Side chains at a nanobody interface with the ATP synthase epsilon chain

The surface covered by this nanobody lay mostly on the beta strands of its target, the ATP synthase epsilon chain from Planctomycetota. It combined hydrophobic side chains with polar and charged ones, and extended to nearby loops and a little helical surface.

Target sequence: MSIRCVVVTPERTELDREADFVALPMFDGELGVQRGRAPMIGRLGYGVLRLQTVSGPERYFVDGGFAQVEDDVVNVLTGRAIPVDLLDNDEATKTLAEALDMPSSTPEQAQIKDAAVRRARGQLRASR

Starting nanobody sequence: EVQLLESGGGEVQPGGSLRLSCAASGFTVSSNFISWYRQAPGKQREWVSTIFDNGVIDYAESVKGRFTISRDNAKNTLYLQMSSLRAEDTAVYYCAAFVNFRRGRNRRRTTIKFYWGQGTLVTVKP

All structures and outcomes here came from computational prediction, and none from laboratory measurement.

In the starting model, binder Phe33, Trp47, Thr50 and Phe52 gathered around target Phe66. From CDR3, the third binding loop, binder Phe98 reached target Leu77 and binder Phe114 lay against target Thr9 and Pro10. Each trial changed the best binder so far, called the template, and was compared with it. Residues are numbered sequentially along each chain, not by an antibody scheme.

1. F98N with R107A was predicted to destabilize the complex. Binder Phe98 had rested on target Leu77, and binder Arg107 on target Asp71. A small polar asparagine plausibly made a poor partner for leucine, but the variant could not be placed reliably and neither change was tested alone.

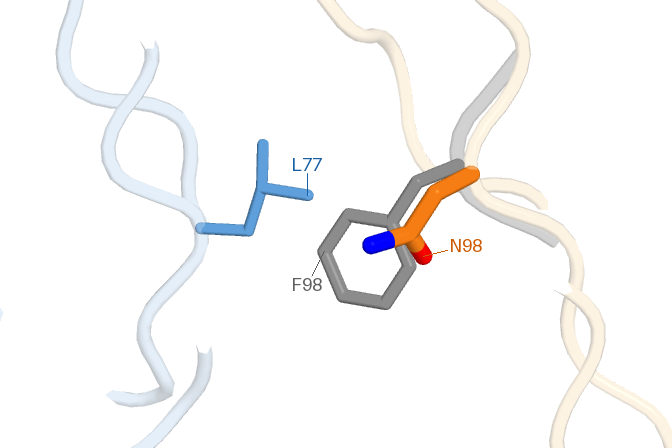
F98N near target Leu77, with the variant laid onto the template's pose; close-ups show the old side chain in gray, the new one in orange and target residues in blue. The close-ups each come from a single predicted structure, whose polar contacts are dashed; the text counts only contacts that most of the models share.

2. V56Y and F98Y together underperformed in silico. Binder Val56 had made no consistent contact, while Phe98 had covered target Leu77. The changes added bulk and hydroxyl groups, but with no dependable pose, the contacts did not explain the result.

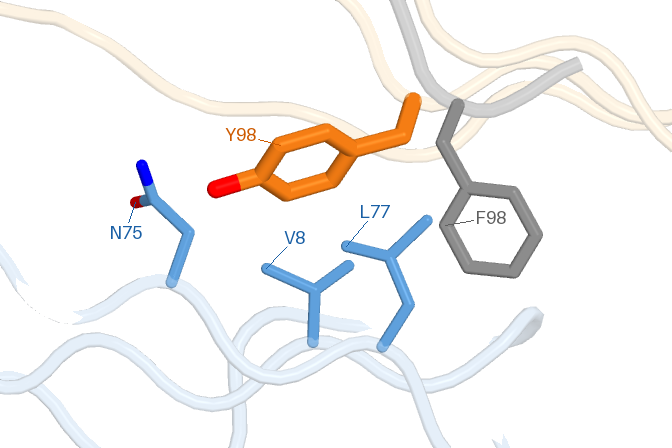
F98Y with target Val8, Asn75 and Leu77.

3. The variant carrying V56Y and R102Y was predicted to bind more weakly. Binder Val56 had lacked a steady partner and Arg102 had only grazed target Asp71, so little direct contact was at stake. The new binding geometry was uncertain, leaving the cause open.

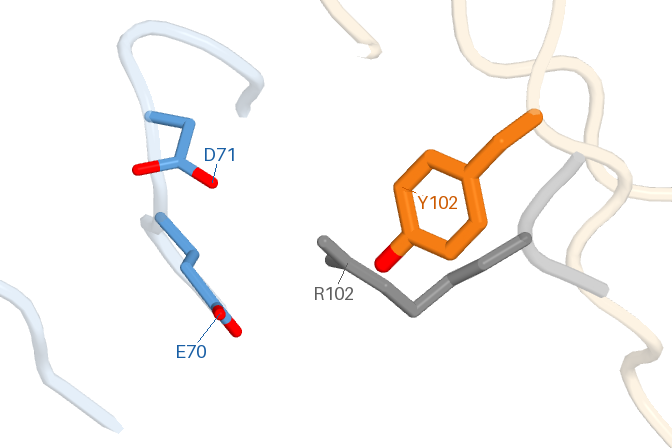
R102Y with target Glu70 and Asp71.

4. D53N plus Y59R underperformed the template in silico. Binder Asp53 had brushed target Ile41 and Gln68, and binder Tyr59 had just reached target Arg43. Bringing one arginine toward another may have caused repulsion, although no trustworthy pose was available to check this.

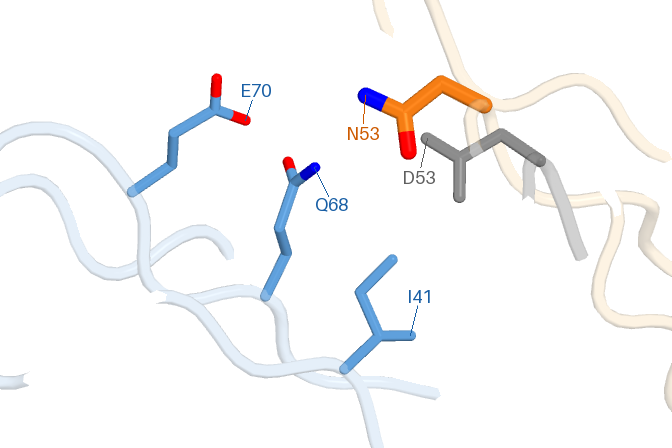
D53N with target Ile41, Gln68 and Glu70.

5. F52A with N100F was predicted to stabilize the complex greatly. Binder Asn100 had lacked a steady contact, whereas Phe100 lay across target Gln68, Asn75 and Leu77. Binder Ala52 still met target Phe66 but no longer reached target Ile41, which binder Asn54 now touched. Binder Asp58 settled against target Arg43 and Phe66, while some contacts lapsed, including that of binder Trp47 with target Phe66. The new ring probably covered unused surface, and removing the old one may have let CDR2 sit closer. Their contributions were not separated, and both entered the template.

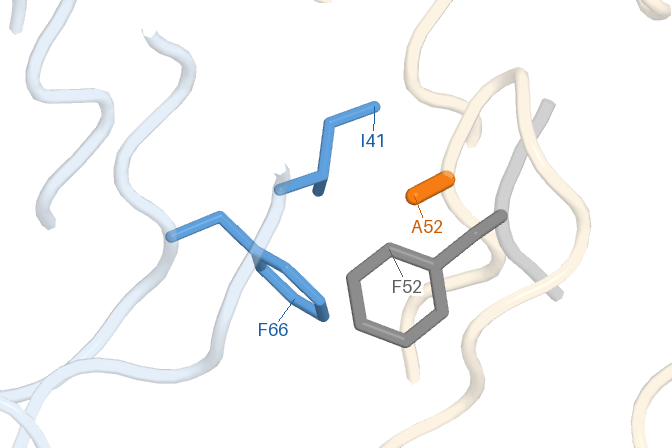
F52A with target Ile41 and Phe66.

6. Much weaker binding was predicted for T110L with F114L. Binder Thr110 had made a backbone hydrogen bond to target Arg4, and binder Phe114 had leaned on target Pro10. Threonine favors extended backbones and aromatic rings pair well with proline, so either loss could have mattered. No reliable pose emerged.

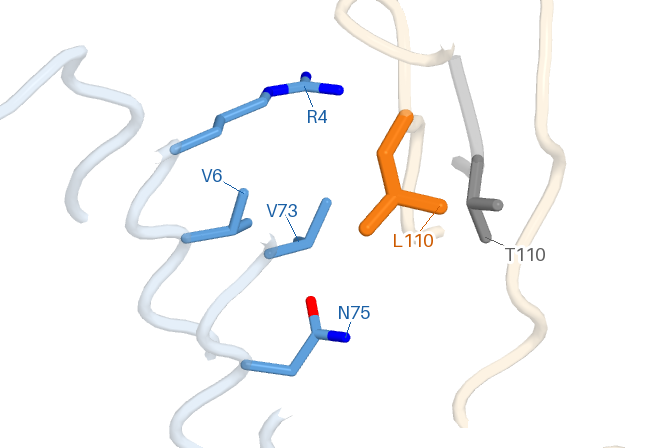
T110L with target Arg4, Val6, Val73 and Asn75.

7. F100M and F114L underperformed badly in silico. They removed the binder rings lying on target Gln68, Asn75 and Leu77 and on target Pro10, and the variant's placement became uncertain. Both replacements were hydrophobic, suggesting that shape also mattered at one or both sites.

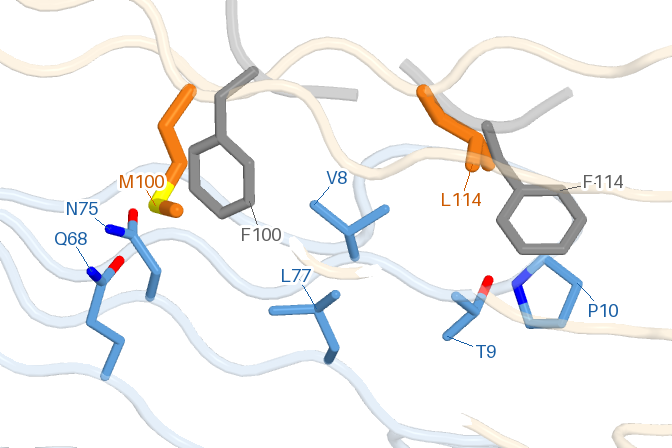
F100M and F114L with target Val8, Thr9, Pro10, Gln68, Asn75 and Leu77.

8. F33Y combined with D58Q was predicted to destabilize the complex severely. Binder Phe33 had sat among target Ile41, Phe66 and Leu77, where a hydroxyl might be costly to bury. Binder Asp58 had formed a salt bridge with target Arg43, which neutral glutamine could not reproduce. Without a credible pose, both explanations remained inferences.

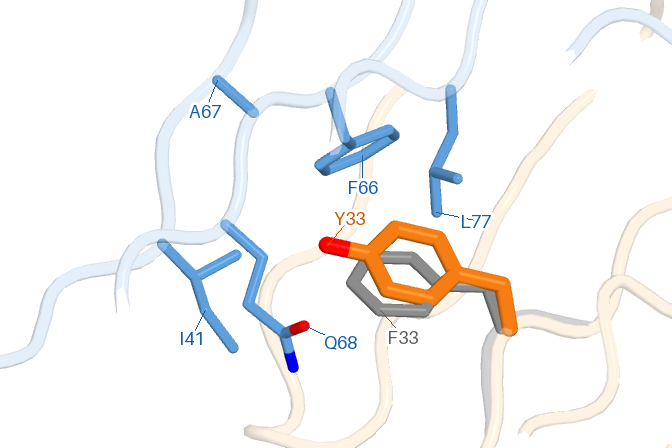
F33Y, laid onto the template's pose, with target Ile41, Phe66, Ala67, Gln68 and Leu77.

9. With F98M and R107N, the nanobody was predicted to bind far more weakly. Binder Phe98 had spanned target Val8, Thr9 and Leu77, of which methionine kept only the leucine. Binder Asn107 touched target Asp71 and Val73 but lacked the arginine's salt bridges to target Glu70 and Asp71. Binder Ile112 also left target Asn75 and Leu77, suggesting a broader loosening of CDR3.

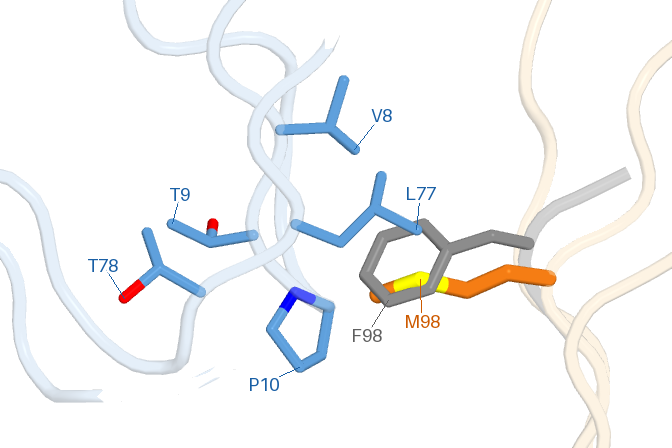
F98M with target Val8, Thr9, Pro10, Leu77 and Thr78.

10. F33N with D58F underperformed by a wide margin in silico. The first change replaced the ring facing target Ile41, Phe66 and Leu77 with a small amide, and the second removed the charge paired with target Arg43. Each probably mismatched its surroundings, though no convincing arrangement of the complex was found.

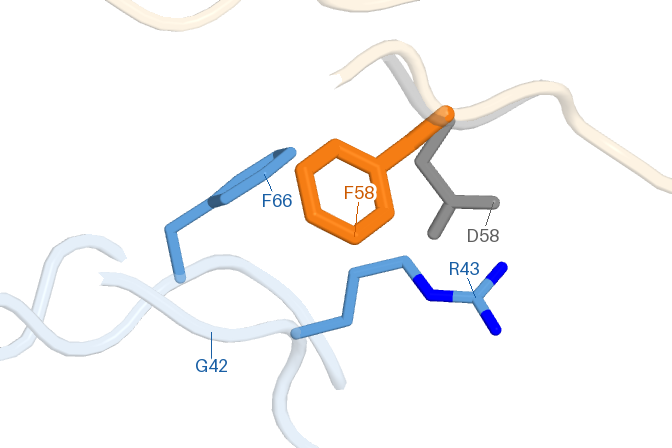
D58F, laid onto the template's pose, with target Gly42, Arg43 and Phe66.

11. Strong destabilization was predicted for F100L with R108K. Leucine offered less flat surface than binder Phe100 had presented to target Gln68, Asn75 and Leu77. Lysine kept the charge of binder Arg108, which had engaged target Arg4, Glu18, Asp72 and Val73. Loss of the ring was a plausible cause shared with trial 7, but the pose was unresolved and neither trial isolated it.

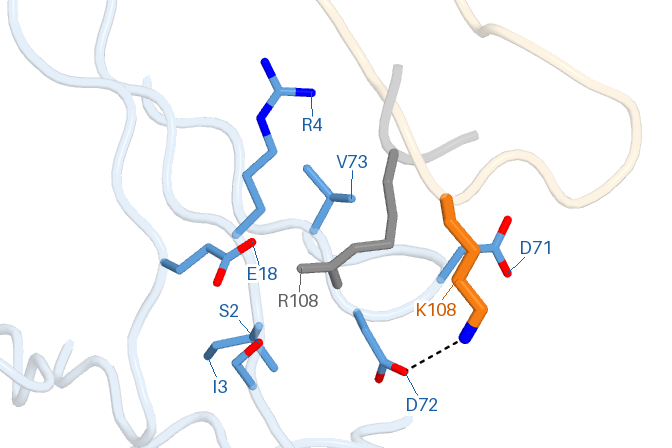
R108K with target Ser2, Ile3, Arg4, Glu18, Asp71, Asp72 and Val73.

12. D53Y and N54G left predicted binding about the same. The hydrogen bond from binder Asp53 to target Gln68 disappeared, as did the contact of binder Asn54 with target Ile41. Binder Tyr53 and Val56 covered that isoleucine instead, perhaps offsetting the losses. The template was kept.

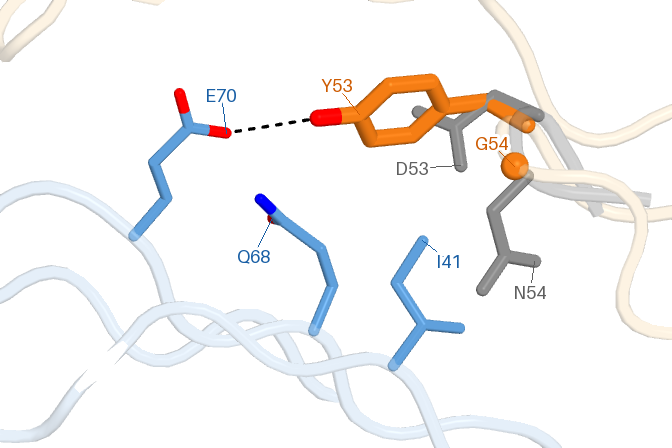
D53Y and N54G with target Ile41, Gln68 and Glu70.

13. V56Y with F98Y outperformed the template in silico. Binder Val56 had by now been touching target Phe66, and tyrosine extended that contact to target Ile41. Binder Tyr98 gave up target Thr9 but stayed on Val8 and Leu77, adding a hydrogen bond to the backbone of target Thr78. Binder Trp47 also came against target Arg43 and Phe66. The same pair had underperformed in trial 2, so its benefit apparently depended on the setting created by F52A and N100F. Both tyrosines joined the template.

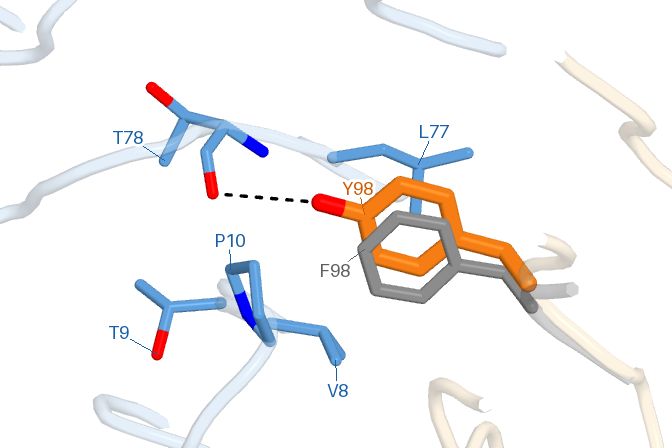
F98Y with target Val8, Thr9, Pro10, Leu77 and Thr78.

14. T50I plus D58S gave a variant predicted to bind much more weakly. Both new side chains still touched target Phe66, but serine lost the salt bridge to target Arg43. Binder Phe33 also parted from target Phe66, and binder Asp53 from target Gln68. The missing charge fitted trials 8 and 10 as an explanation, although the bulkier isoleucine may also have displaced its neighbors.

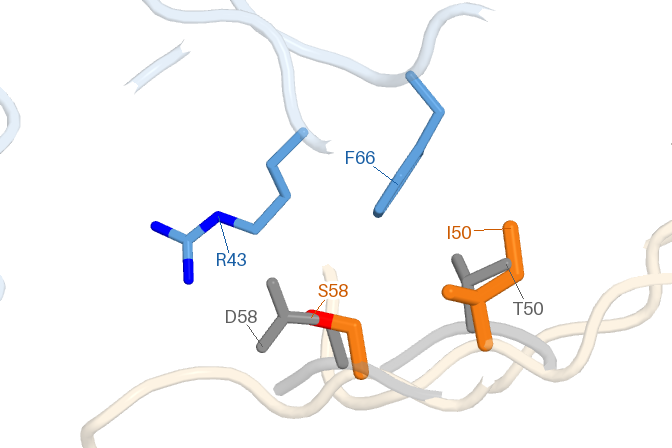
D58S and T50I with target Arg43 and Phe66.

15. R107D and R108N performed on a par with the template in silico. The binder arginines' salt bridges to target Glu70, Asp71 and Glu18 vanished, leaving binder Asp107 without a steady partner and Asn108 only skimming target Arg4. Those bridges apparently contributed little, or a new one between binder Arg66 and target Glu108 compensated. Neither change was carried forward.

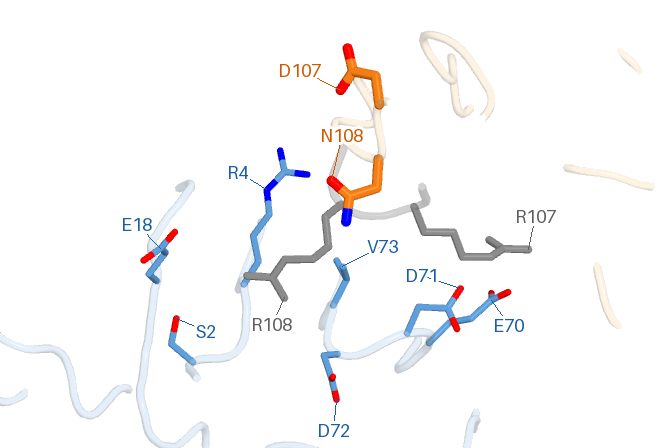
R108N and R107D with target Ser2, Arg4, Glu18, Glu70, Asp71, Asp72 and Val73.

16. Y56T with F114R was predicted to destabilize the complex sharply. Binder Thr56 kept target Phe66 but fell short of target Ile41, and binder Trp47 lost target Arg43 and Phe66. Binder Arg114 stayed on target Pro10 while also meeting target Arg12, a like charge. Thinner hydrophobic cover or repulsion may have outweighed gains such as binder Tyr37 touching target Pro10.

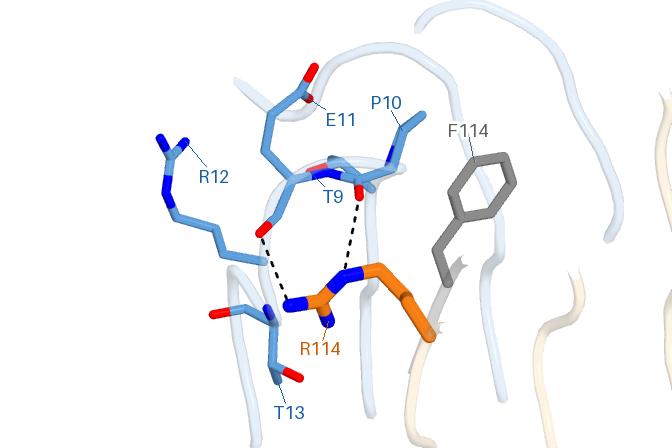
F114R with target Thr9, Pro10, Glu11, Arg12 and Thr13.

17. Weaker binding was predicted for F100Y with R108Y. Binder Tyr100 hydrogen bonded to target Gln68, on which the phenylalanine had rested. Binder Tyr108 retained only a glancing contact with target Arg4, and binder Asp53 lost its hydrogen bond to target Gln68. Since losing binder Arg108 had been tolerated in trial 15, competition for that glutamine was one possible cause.

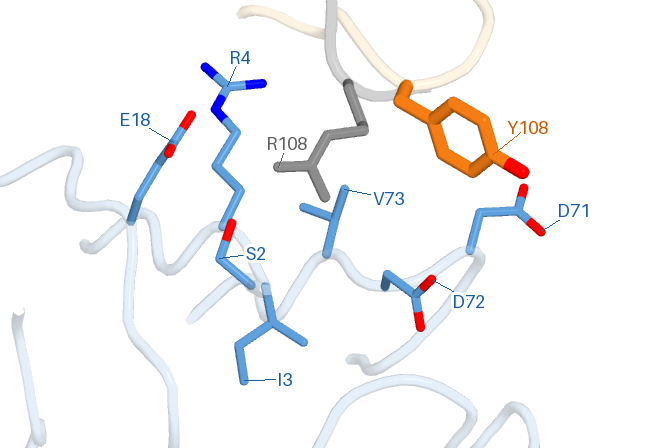
R108Y with target Ser2, Ile3, Arg4, Glu18, Asp71, Asp72 and Val73.

18. F33L and D53S underperformed in silico. Binder Phe33 had reached target Ile41, Phe66, Gln68 and Leu77, of which leucine kept only Phe66, and binder Ser53 made no hydrogen bond to target Gln68. The smaller side chains probably left this patch underfilled, despite new contacts from binder Tyr56 to target Gly42 and Arg43.

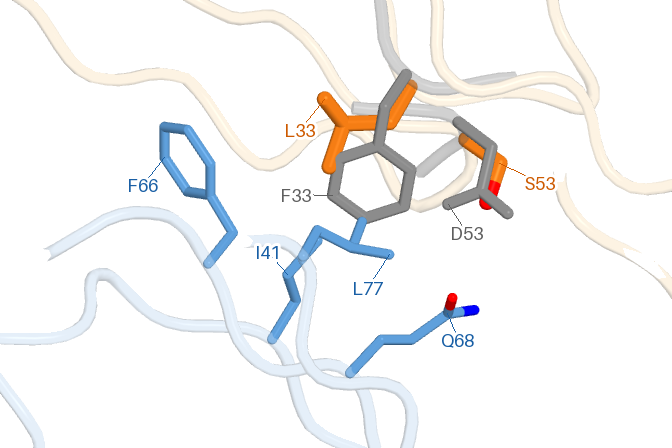
F33L and D53S with target Ile41, Phe66, Gln68 and Leu77.

The best design of the series was that of trial 13, carrying F52A, V56Y, F98Y and N100F. It far outperformed the starting nanobody in silico, and its interface was modelled with confidence.

Final nanobody sequence: EVQLLESGGGEVQPGGSLRLSCAASGFTVSSNFISWYRQAPGKQREWVSTIADNGYIDYAESVKGRFTISRDNAKNTLYLQMSSLRAEDTAVYYCAAYVFFRRGRNRRRTTIKFYWGQGTLVTVKP

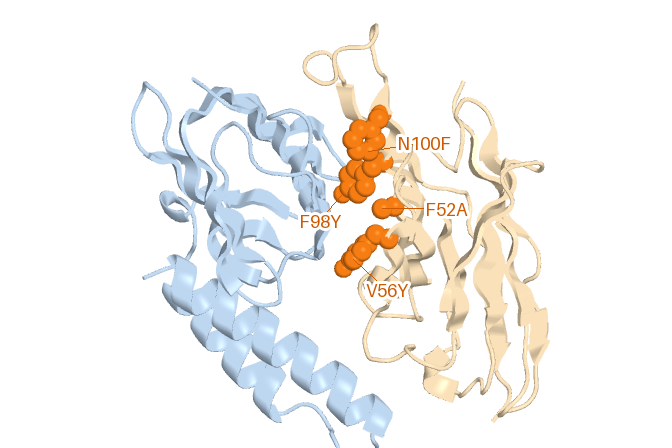
The whole final complex, with the target in pale blue, the binder in pale orange and the side chains that differ from the start as orange spheres.

The predictions favored aromatic cover for the strand surface formed by target Val8, Ile41, Phe66, Gln68 and Leu77. On the binder, that meant phenylalanine at 33 and 100 and, once Ala52 and Phe100 were present, tyrosine at 56 and 98. Around this core, they favored binder Asp58 opposite target Arg43, binder Phe114 on target Pro10, and retaining binder Thr50 and Thr110. The salt bridges of binder Arg107 and Arg108 appeared more dispensable, and binder positions 53 and 54 allowed some variation. Because changes came in pairs, these preferences remained inferences. On that evidence, the predictions argued against replacing the core rings with aliphatic or small polar side chains, adding hydroxyls at binder 33 or 100, removing the acid at binder 58, or placing positive charge beside the target's arginines.